# Antibody Fv substitutions against a Pseudoalteromonas DUF4144 protein

The starting design was an antibody Fv set against a DUF4144 family protein from an unclassified Pseudoalteromonas.

Target, possibly one domain of the protein: MAKKPYPRLLVLDQSIEFIDSEETFNDSLHGLDEATKRDTFYILEDGQCFDLAGNKVTTLGMAELTALVQQQLIAEGQCCVSKLQLQDVSQAFSLLSEWA

Starting design: VH: EVQLVESGAEVKKPGASVKVSCKASGYTYRVDIVHWVRQAPGQRLEWMGWIIVNIGDTKYSQKFQDRVTITRDTSASTAYMELSSLRSEDTAIYYCARNGSARTPSGKRPRGVMLAYWGQGTLVTVSS VL: QSALTQPASVSGSPGQSITISCTGTSSNIGYSNYVSWFQQHPGKAPKLMLYDVSKRPSGVSSRFSGSKSGNTASLTISGLQAEDEADYYCSSDTGDGLMVFGGGTKLTVL

The predicted pose of the binder on its target:
Amino acid sequence: MAKKPYPRLLVLDQSIEFIDSEETFNDSLHGLDEATKRDTFYILEDGQCFDLAGNKVTTLGMAELTALVQQQLIAEGQCCVSKLQLQDVSQAFSLLSEWA
Amino acid sequence: EVQLVESGAEVKKPGASVKVSCKASGYTYRVDIVHWVRQAPGQRLEWMGWIIVNIGDTKYSQKFQDRVTITRDTSASTAYMELSSLRSEDTAIYYCARNGSARTPSGKRPRGVMLAYWGQGTLVTVSS
Amino acid sequence: QSALTQPASVSGSPGQSITISCTGTSSNIGYSNYVSWFQQHPGKAPKLMLYDVSKRPSGVSSRFSGSKSGNTASLTISGLQAEDEADYYCSSDTGDGLMVFGGGTKLTVL
Repeated sequence: MAKKPYPRLLVLDQSIEFIDSEETFNDSLHGLDEATKRDTFYILEDGQCFDLAGNKVTTLGMAELTALVQQQLIAEGQCCVSKLQLQDVSQAFSLLSEWA
Repeated sequence: EVQLVESGAEVKKPGASVKVSCKASGYTYRVDIVHWVRQAPGQRLEWMGWIIVNIGDTKYSQKFQDRVTITRDTSASTAYMELSSLRSEDTAIYYCARNGSARTPSGKRPRGVMLAYWGQGTLVTVSS
Repeated sequence: QSALTQPASVSGSPGQSITISCTGTSSNIGYSNYVSWFQQHPGKAPKLMLYDVSKRPSGVSSRFSGSKSGNTASLTISGLQAEDEADYYCSSDTGDGLMVFGGGTKLTVL
């Protein structure tokens, strides 16, 4: 069975972004310098993390994931999320994805 | 167009519980926060709590935290507020209100708009 | 008792400008810019007039403007009209993830 490549969460410059296609993924990476690319990774729905070369890297802890999601939601004008604590990765996908 | 429709008026006796529903239609916003706000006759608005529908996380006003429970049913786009151990001073109109979104000049992700949409209110009367 | 203090009433004549204050603390109004204002006519649900201190939702008249300085937010209504007669509430978030409302201000247009 093939590993599902999307959706994924892109972690870039201390921000986190929901990515639903390869086109959107490539658009988000356009114009980045090599130093930034080395520190960039993405998260699959099962929680596994990969660098941009596709090598598996250390899984992000829930505290760190929570902080990234909180910062993104605050940047999007969401009140009331400063005490949010994620229970699992699927919650991050739900909060960052578009609704149907 | 966004609509929030609450369940119908209720008459309860002291000591009972009430569960008010709030169904949303015509709107999709990925971070879905529903608030409950009540207003006794001739009185001010009181915030009771919110739920992040996406994940079920809740926060309650200190005044209500031992008697209120807010839940949701994501398959029905509905949030619920249950208030237990009712007293006559709980007679009030209970509103649900929902965050909305607005476009930004950057255009990429919409900005949240706190308490953008309100239900019509549910009158709960508590009398013996 | 509300966490945010508003005057109980304000009055003005048609065509005038009026300002309604909303005073809190560094833990709410002073904490962030998530300040909103609501208009409520008798028997009706509240309607959002301003969010993020000064931003108007679609369909809200430019006669409504807002500002914030320190722990006090202000709603200004210019060119008063009879339809502006209503109760007005401010709201804010807190650093604890809670929401608070002001006690409300009755605006009378004379």

Heavy- and light-chain residues carry the prefixes H: and L:, and target residues carry none. Numbering is sequential along each chain. All structures were modelled, and each substitution's effect on binding was computed rather than measured.

The Fv sat across two neighbouring parts of the target. CDR-H3 and the light chain covered the helix ending at E76 and the loop from G77 to S82. CDR-H2 lay along the helix bearing Q91 and L95, while CDR-H1 bridged the two areas. H:R30 and H:R109 formed salt bridges with E76, and H:W50 and L:M99 rested against C80.

## 1. H:Y29E, H:T104D and H:M114Q

With H:Y29E, H:T104D and H:M114Q, the modelled interaction got stronger, and this variant became the running best. In CDR-H3, H:Q114 kept methionine's packing against C79 and added a hydrogen bond to the G77 backbone, a natural partner for an amide. Neither new acid made steady contact, and H:Y29 had only grazed the target. H:R111 lost its bond to the A75 backbone. The glutamine offered the most visible explanation, but its contribution was not isolated.

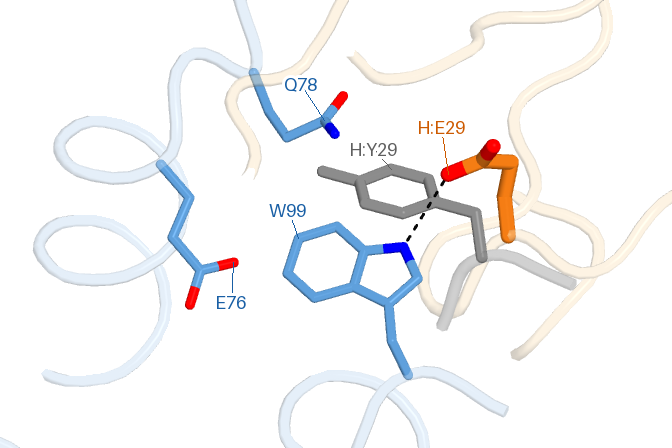
H:Y29E beside target E76, Q78 and W99, with the old side chain in gray, the new one in orange and target residues in blue. The close-ups each come from a single predicted structure, whose polar contacts are dashed; some don't hold up in repeat predictions, and the text doesn't count them.

## 2. H:N99L and H:R111Y

H:N99L and H:R111Y, both in CDR-H3, ranked far worse than the running best. Leucine packed against Q78, which asparagine had only brushed, and tyrosine covered E76 as well as G77. The added packing did not explain the decline. Removing a positive charge near E76 or placing leucine against a polar side chain may have been costly.

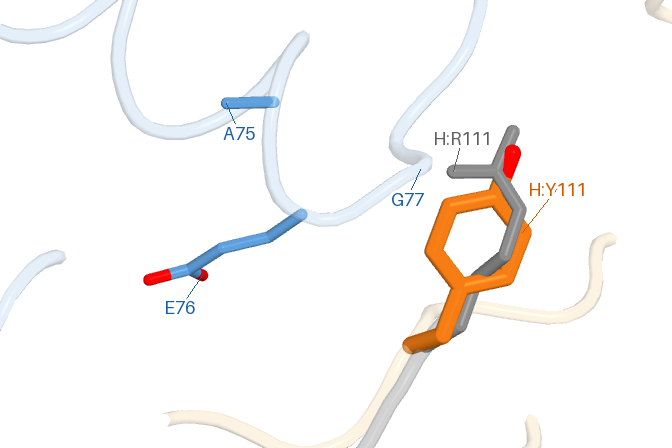
H:R111Y with target A75, E76 and G77.

## 3. H:N54Y, H:N99T and H:S101D

The combination of H:N54Y, H:N99T and H:S101D came out far behind in the prediction, with no reliable docking position. H:N54 in CDR-H2 had rested on L95, while the two CDR-H3 residues had made little or no contact. A tyrosine may have crowded the helix, though any of the three could have been responsible.

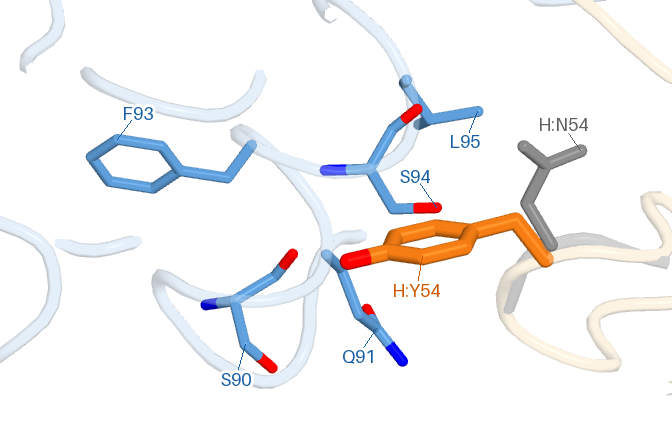
H:N54Y laid onto the earlier design's pose, near target S90, Q91, F93, S94 and L95.

## 4. L:Y34D and L:G95H

L:Y34D with L:G95H was predicted to weaken binding. The CDR-L1 tyrosine had spanned G77, Q78 and C79, whereas the short, charged aspartate reached only C79. In CDR-L3, histidine lost glycine's backbone hydrogen bond to S82 and merely skimmed that residue. Either loss could have mattered.

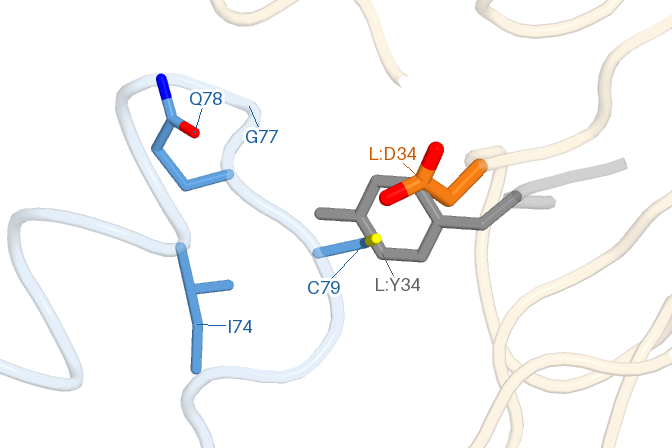
L:Y34D with target I74, G77, Q78 and C79.

## 5. H:I55W and L:G95P

H:I55W together with L:G95P was far inferior by the score, and the complex could not be placed with confidence. H:I55 in CDR-H2 had packed against Q91 and L95, where tryptophan would need much more room. Proline restricts the backbone and has no amide hydrogen, so it may have disturbed the loop that bonded to S82.

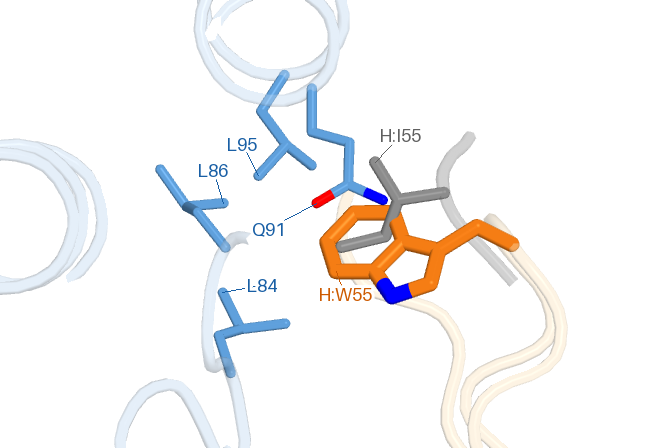
H:I55W among target L84, L86, Q91 and L95.

## 6. H:R30L

On its own, H:R30L made the modelled interaction much weaker. This CDR-H1 arginine had formed a salt bridge with E76, bonded to the L95 backbone and packed along L95 through E98. Leucine touched only W99. H:R109 picked up bonds to the L95 and L96 backbones, evidently without compensating. The site appeared to suit a long cation able to reach both the acid and the carbonyls at the helix end.

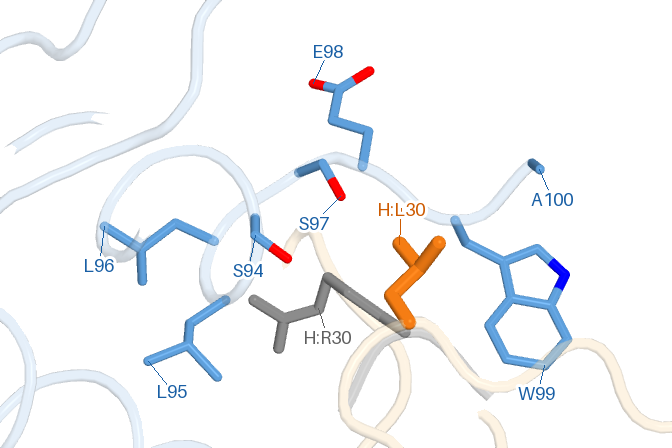
H:R30L beside the target stretch from S94 to A100.

## 7. H:I55V and H:G112L

Pairing H:I55V with H:G112L ranked far worse and left the binding mode uncertain. Valine shortened the side chain that had lain on Q91 and L95. H:G112 in CDR-H3 had made a backbone-to-backbone hydrogen bond with E76, a close approach that a leucine might obstruct. The two effects could not be separated.

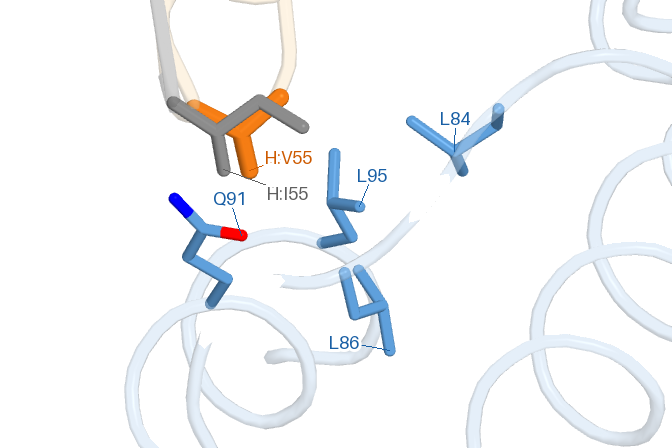
H:I55V laid onto the earlier design's pose, with target L84, L86, Q91 and L95.

## 8. H:I52G and H:R109Q

The variant carrying H:I52G and H:R109Q fell far behind in the prediction and had no dependable pose. In the running best, H:I52 only grazed L84 and L95, and H:R109 only grazed Q72, so direct contacts explained little. Glycine may have loosened CDR-H2, or CDR-H3 may have needed its positive charge.

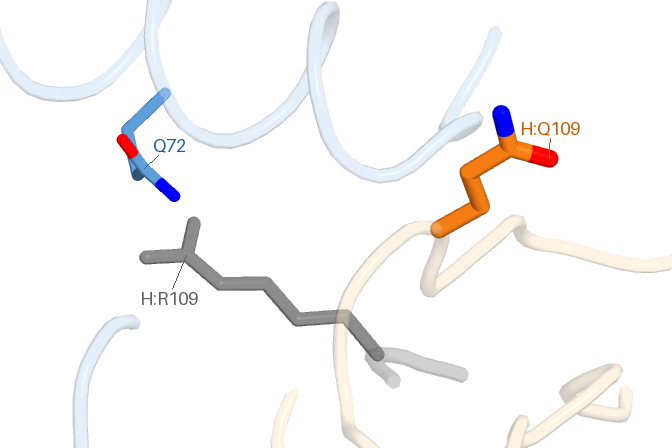
H:R109Q laid onto the earlier design's pose, near target Q72.

## 9. H:V31K

H:V31K, in CDR-H1, was predicted to weaken binding. Valine had simply packed against Q78. Lysine formed a salt bridge with E76, made hydrogen bonds with Q78 and the S97 backbone, and touched L95 and W99. Meanwhile, its neighbour H:R30 lost the E76 salt bridge, the L95 backbone bond and the packing on L96. The two cations seemingly competed for one site, so the new contacts came at the expense of established ones.

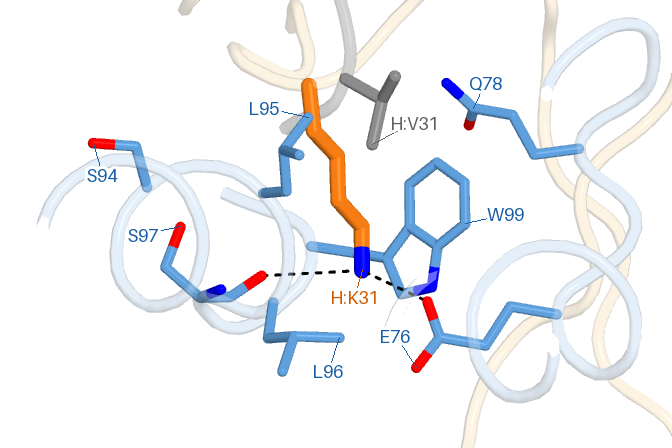
H:V31K with target E76, Q78, S94 to S97 and W99.

## 10. H:E29Y, H:Q114M and L:D96S

H:E29Y, H:Q114M and L:D96S, the first two restoring starting residues, were together inferior by the score. Tyrosine packed against Q78 and hydrogen-bonded to it, while methionine kept the C79 contact but could not retain the G77 bond. Position L:96 in CDR-L3 stayed at the fringe near K83. The result fitted a benefit from H:E29 or H:Q114, but removing an acid near K83 could also have contributed.

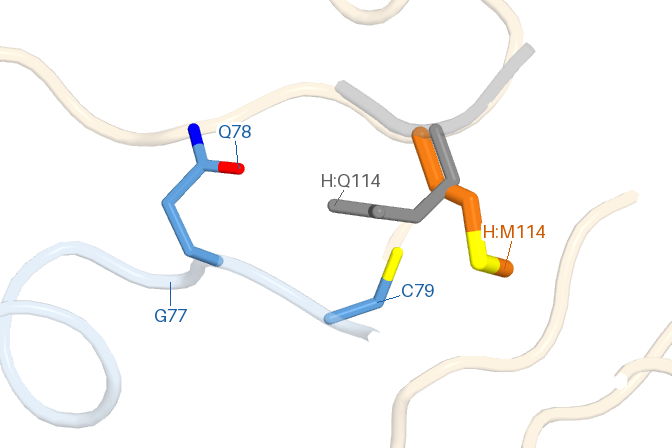
H:Q114M with target G77, Q78 and C79.

## 11. H:G112R and H:Q114L

After H:G112R and H:Q114L, the design ranked far worse, with no trustworthy placement on the target. The original residues had bonded to the backbones of E76 and G77, respectively. Arginine added bulk at a close backbone contact, and leucine lacked glutamine's hydrogen-bonding amide. As in step 7, crowding at H:112 was plausible but unproven.

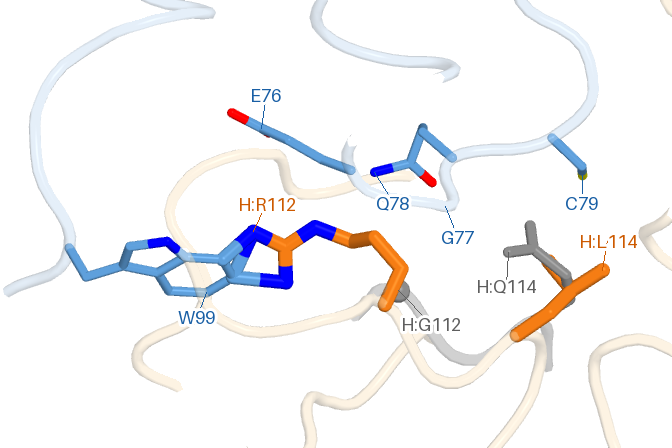
H:G112R and H:Q114L with target E76, G77, Q78, C79 and W99.

## 12. H:N54A

The single substitution H:N54A weakened the modelled interaction. Alanine packed against S94 instead of L95, and H:R30 lost its L95 backbone bond and its contact with S97. A new salt bridge between H:R109 and E17 did not make up the difference. Asparagine may have helped to seat CDR-H2 and the nearby arginine against the helix end.

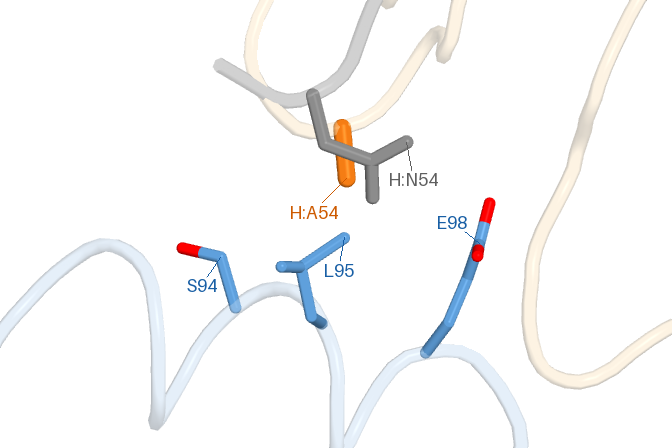
H:N54A with target S94, L95 and E98.

## 13. H:I55L

H:I55L came out far behind in the prediction, and no convincing pose emerged. Leucine matches isoleucine in size and hydrophobicity but branches one carbon farther from the backbone. The fit against Q91 and L95, or the loop conformation behind it, therefore seemed to depend on exact shape. This agreed with the tryptophan and valine results, although only leucine was tested alone.

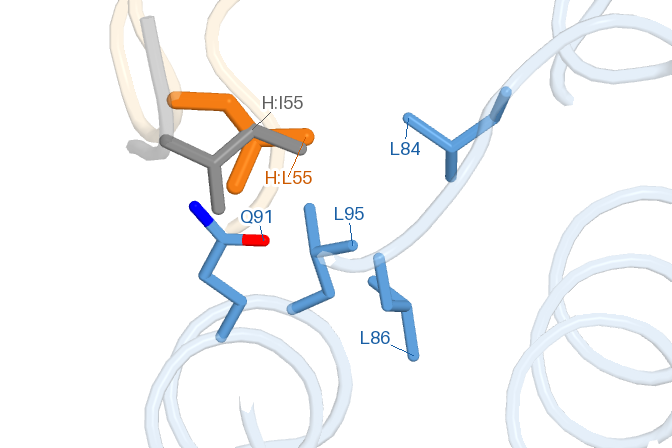
H:I55L among target L84, L86, Q91 and L95.

## 14. H:S101V, H:P110F and L:M99Y

Together, H:S101V, H:P110F and L:M99Y ranked worse. In CDR-H3, valine gained only a faint contact with Q78, and phenylalanine lost proline's marginal one with E76. In CDR-L3, tyrosine failed to keep methionine's packing against C80. A flexible thioether may suit that cysteine better than a rigid ring, though replacing the proline could also have reshaped CDR-H3.

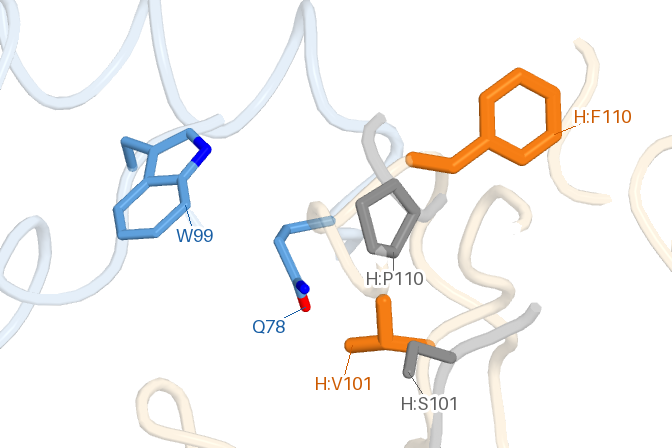
H:P110F and H:S101V with target Q78 and W99.

## 15. H:N54W, H:I55R and L:D93Y

H:N54W, H:I55R and L:D93Y were predicted to weaken binding greatly, and the Fv's position became uncertain. The CDR-H2 substitutions put large side chains where asparagine and isoleucine had met L95. L:D93 in CDR-L3 had only skimmed C79 and C80. Given step 13, losing the isoleucine might have been enough by itself.

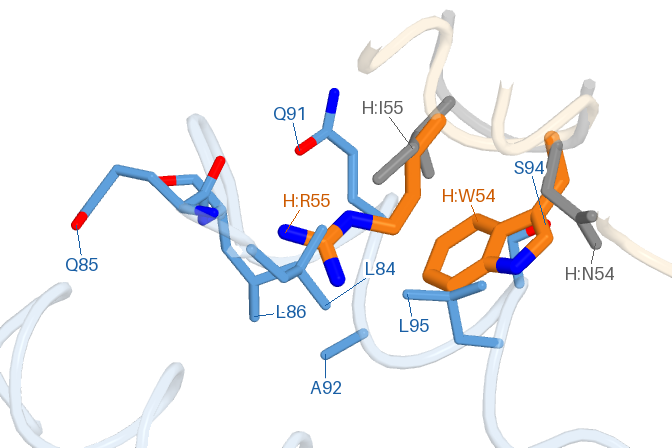
H:N54W and H:I55R laid onto the earlier design's pose, with target L84 to L86, Q91, A92, S94 and L95.

## 16. H:N99Q

H:N99Q ranked about level with the running best and was not carried forward. The longer amide hydrogen-bonded to Q78, which asparagine had only brushed, and H:R111 regained its A75 bond. Hydrogen bonds between partners otherwise solvated by water often yield little net gain, which may have been the case here.

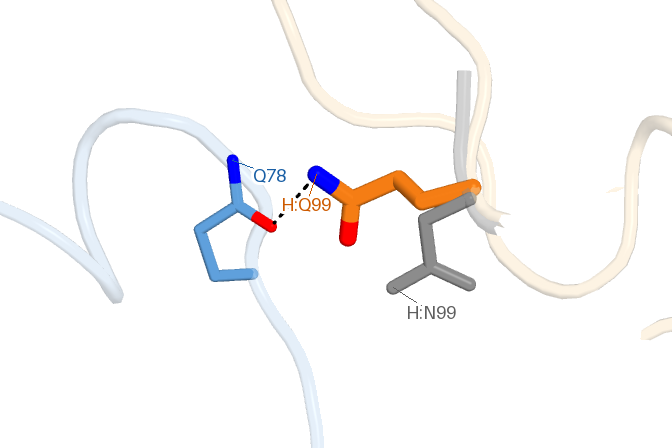
H:N99Q with target Q78.

## 17. L:Y34F

L:Y34F was superior by the score and became the running best. Phenylalanine kept the packing across G77, Q78 and C79 and extended it to I74. H:R111 bonded to the A75 backbone, and H:Q114 gained contact with Q78. The tyrosine hydroxyl had no steady hydrogen bond in the previous running best, so removing it may have let the ring settle without burying an unpaired polar group. Alongside step 4, this suggested that the ring was the useful part.

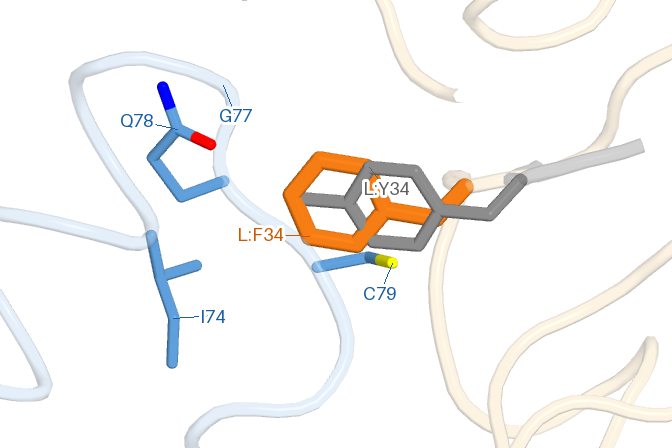
L:Y34F with target I74, G77, Q78 and C79.

## 18. H:L115G and L:G95S

With H:L115G and L:G95S, the design came out ahead in the prediction, and both were kept. Position H:115 in CDR-H3 made no steady contact before or after, and serine traded glycine's S82 bond for glancing contacts with S82 and K83. The gains lay elsewhere: H:H35 packed against C80, H:D57 against Q85, and the H:I55 backbone bonded to Q91. H:Q114 lost its G77 bond and Q78 contact, and L:D93 left C79. The Fv may have reseated toward the C80 to Q91 stretch, but neither substitution could be credited alone.

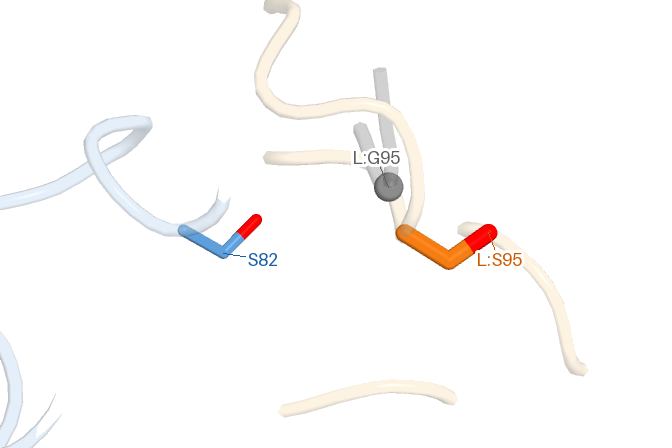
L:G95S with target S82.

## The final design

The best design overall came from step 18 and carried H:Y29E, H:T104D, H:M114Q, H:L115G, L:Y34F and L:G95S. It ranked far better than the start, with a confidently modelled interface.

Final design: VH: EVQLVESGAEVKKPGASVKVSCKASGYTERVDIVHWVRQAPGQRLEWMGWIIVNIGDTKYSQKFQDRVTITRDTSASTAYMELSSLRSEDTAIYYCARNGSARDPSGKRPRGVQGAYWGQGTLVTVSS VL: QSALTQPASVSGSPGQSITISCTGTSSNIGYSNFVSWFQQHPGKAPKLMLYDVSKRPSGVSSRFSGSKSGNTASLTISGLQAEDEADYYCSSDTSDGLMVFGGGTKLTVL

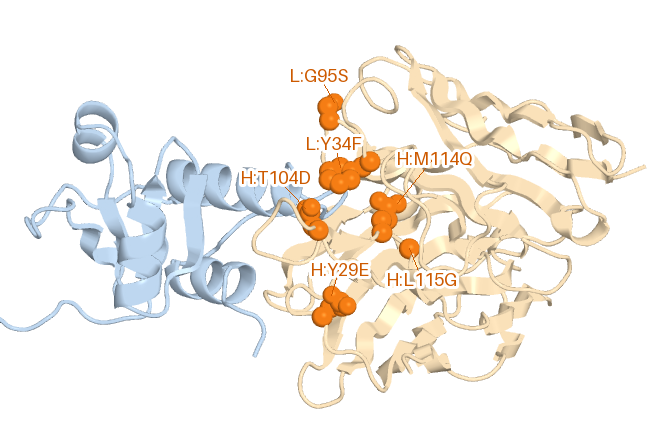
The final complex, with the target in pale blue, the binder in pale orange and side chains that differ from the start as orange spheres.

## What the predictions favored

The clearest preferences came from single substitutions. The predictions favored arginine at H:30 to join E76 to the helix end around L95, and isoleucine at H:55 against Q91 and L95. They preferred asparagine to alanine at H:54, valine to lysine at H:31, and phenylalanine to tyrosine at L:34, over I74 and G77 to C79.

Support for the rest came from combined substitutions or contacts alone. The best model used glycine at H:112 against the E76 backbone, arginines at H:109 and H:111 around A75 to G77, and glutamine at H:114 on C79. H:H35, H:W50, L:D93 and L:M99 surrounded C80, while H:I52, H:D57 and H:K59 followed K83 to Q85.

The predictions argued against placing a competing cation beside H:R30, making even a conservative swap at H:55, and probably adding bulk at H:54 or H:112. Extra contacts alone were a poor guide, and the favored designs kept the arginine at H:30, the isoleucine at H:55 and an aromatic ring at L:34 engaged together.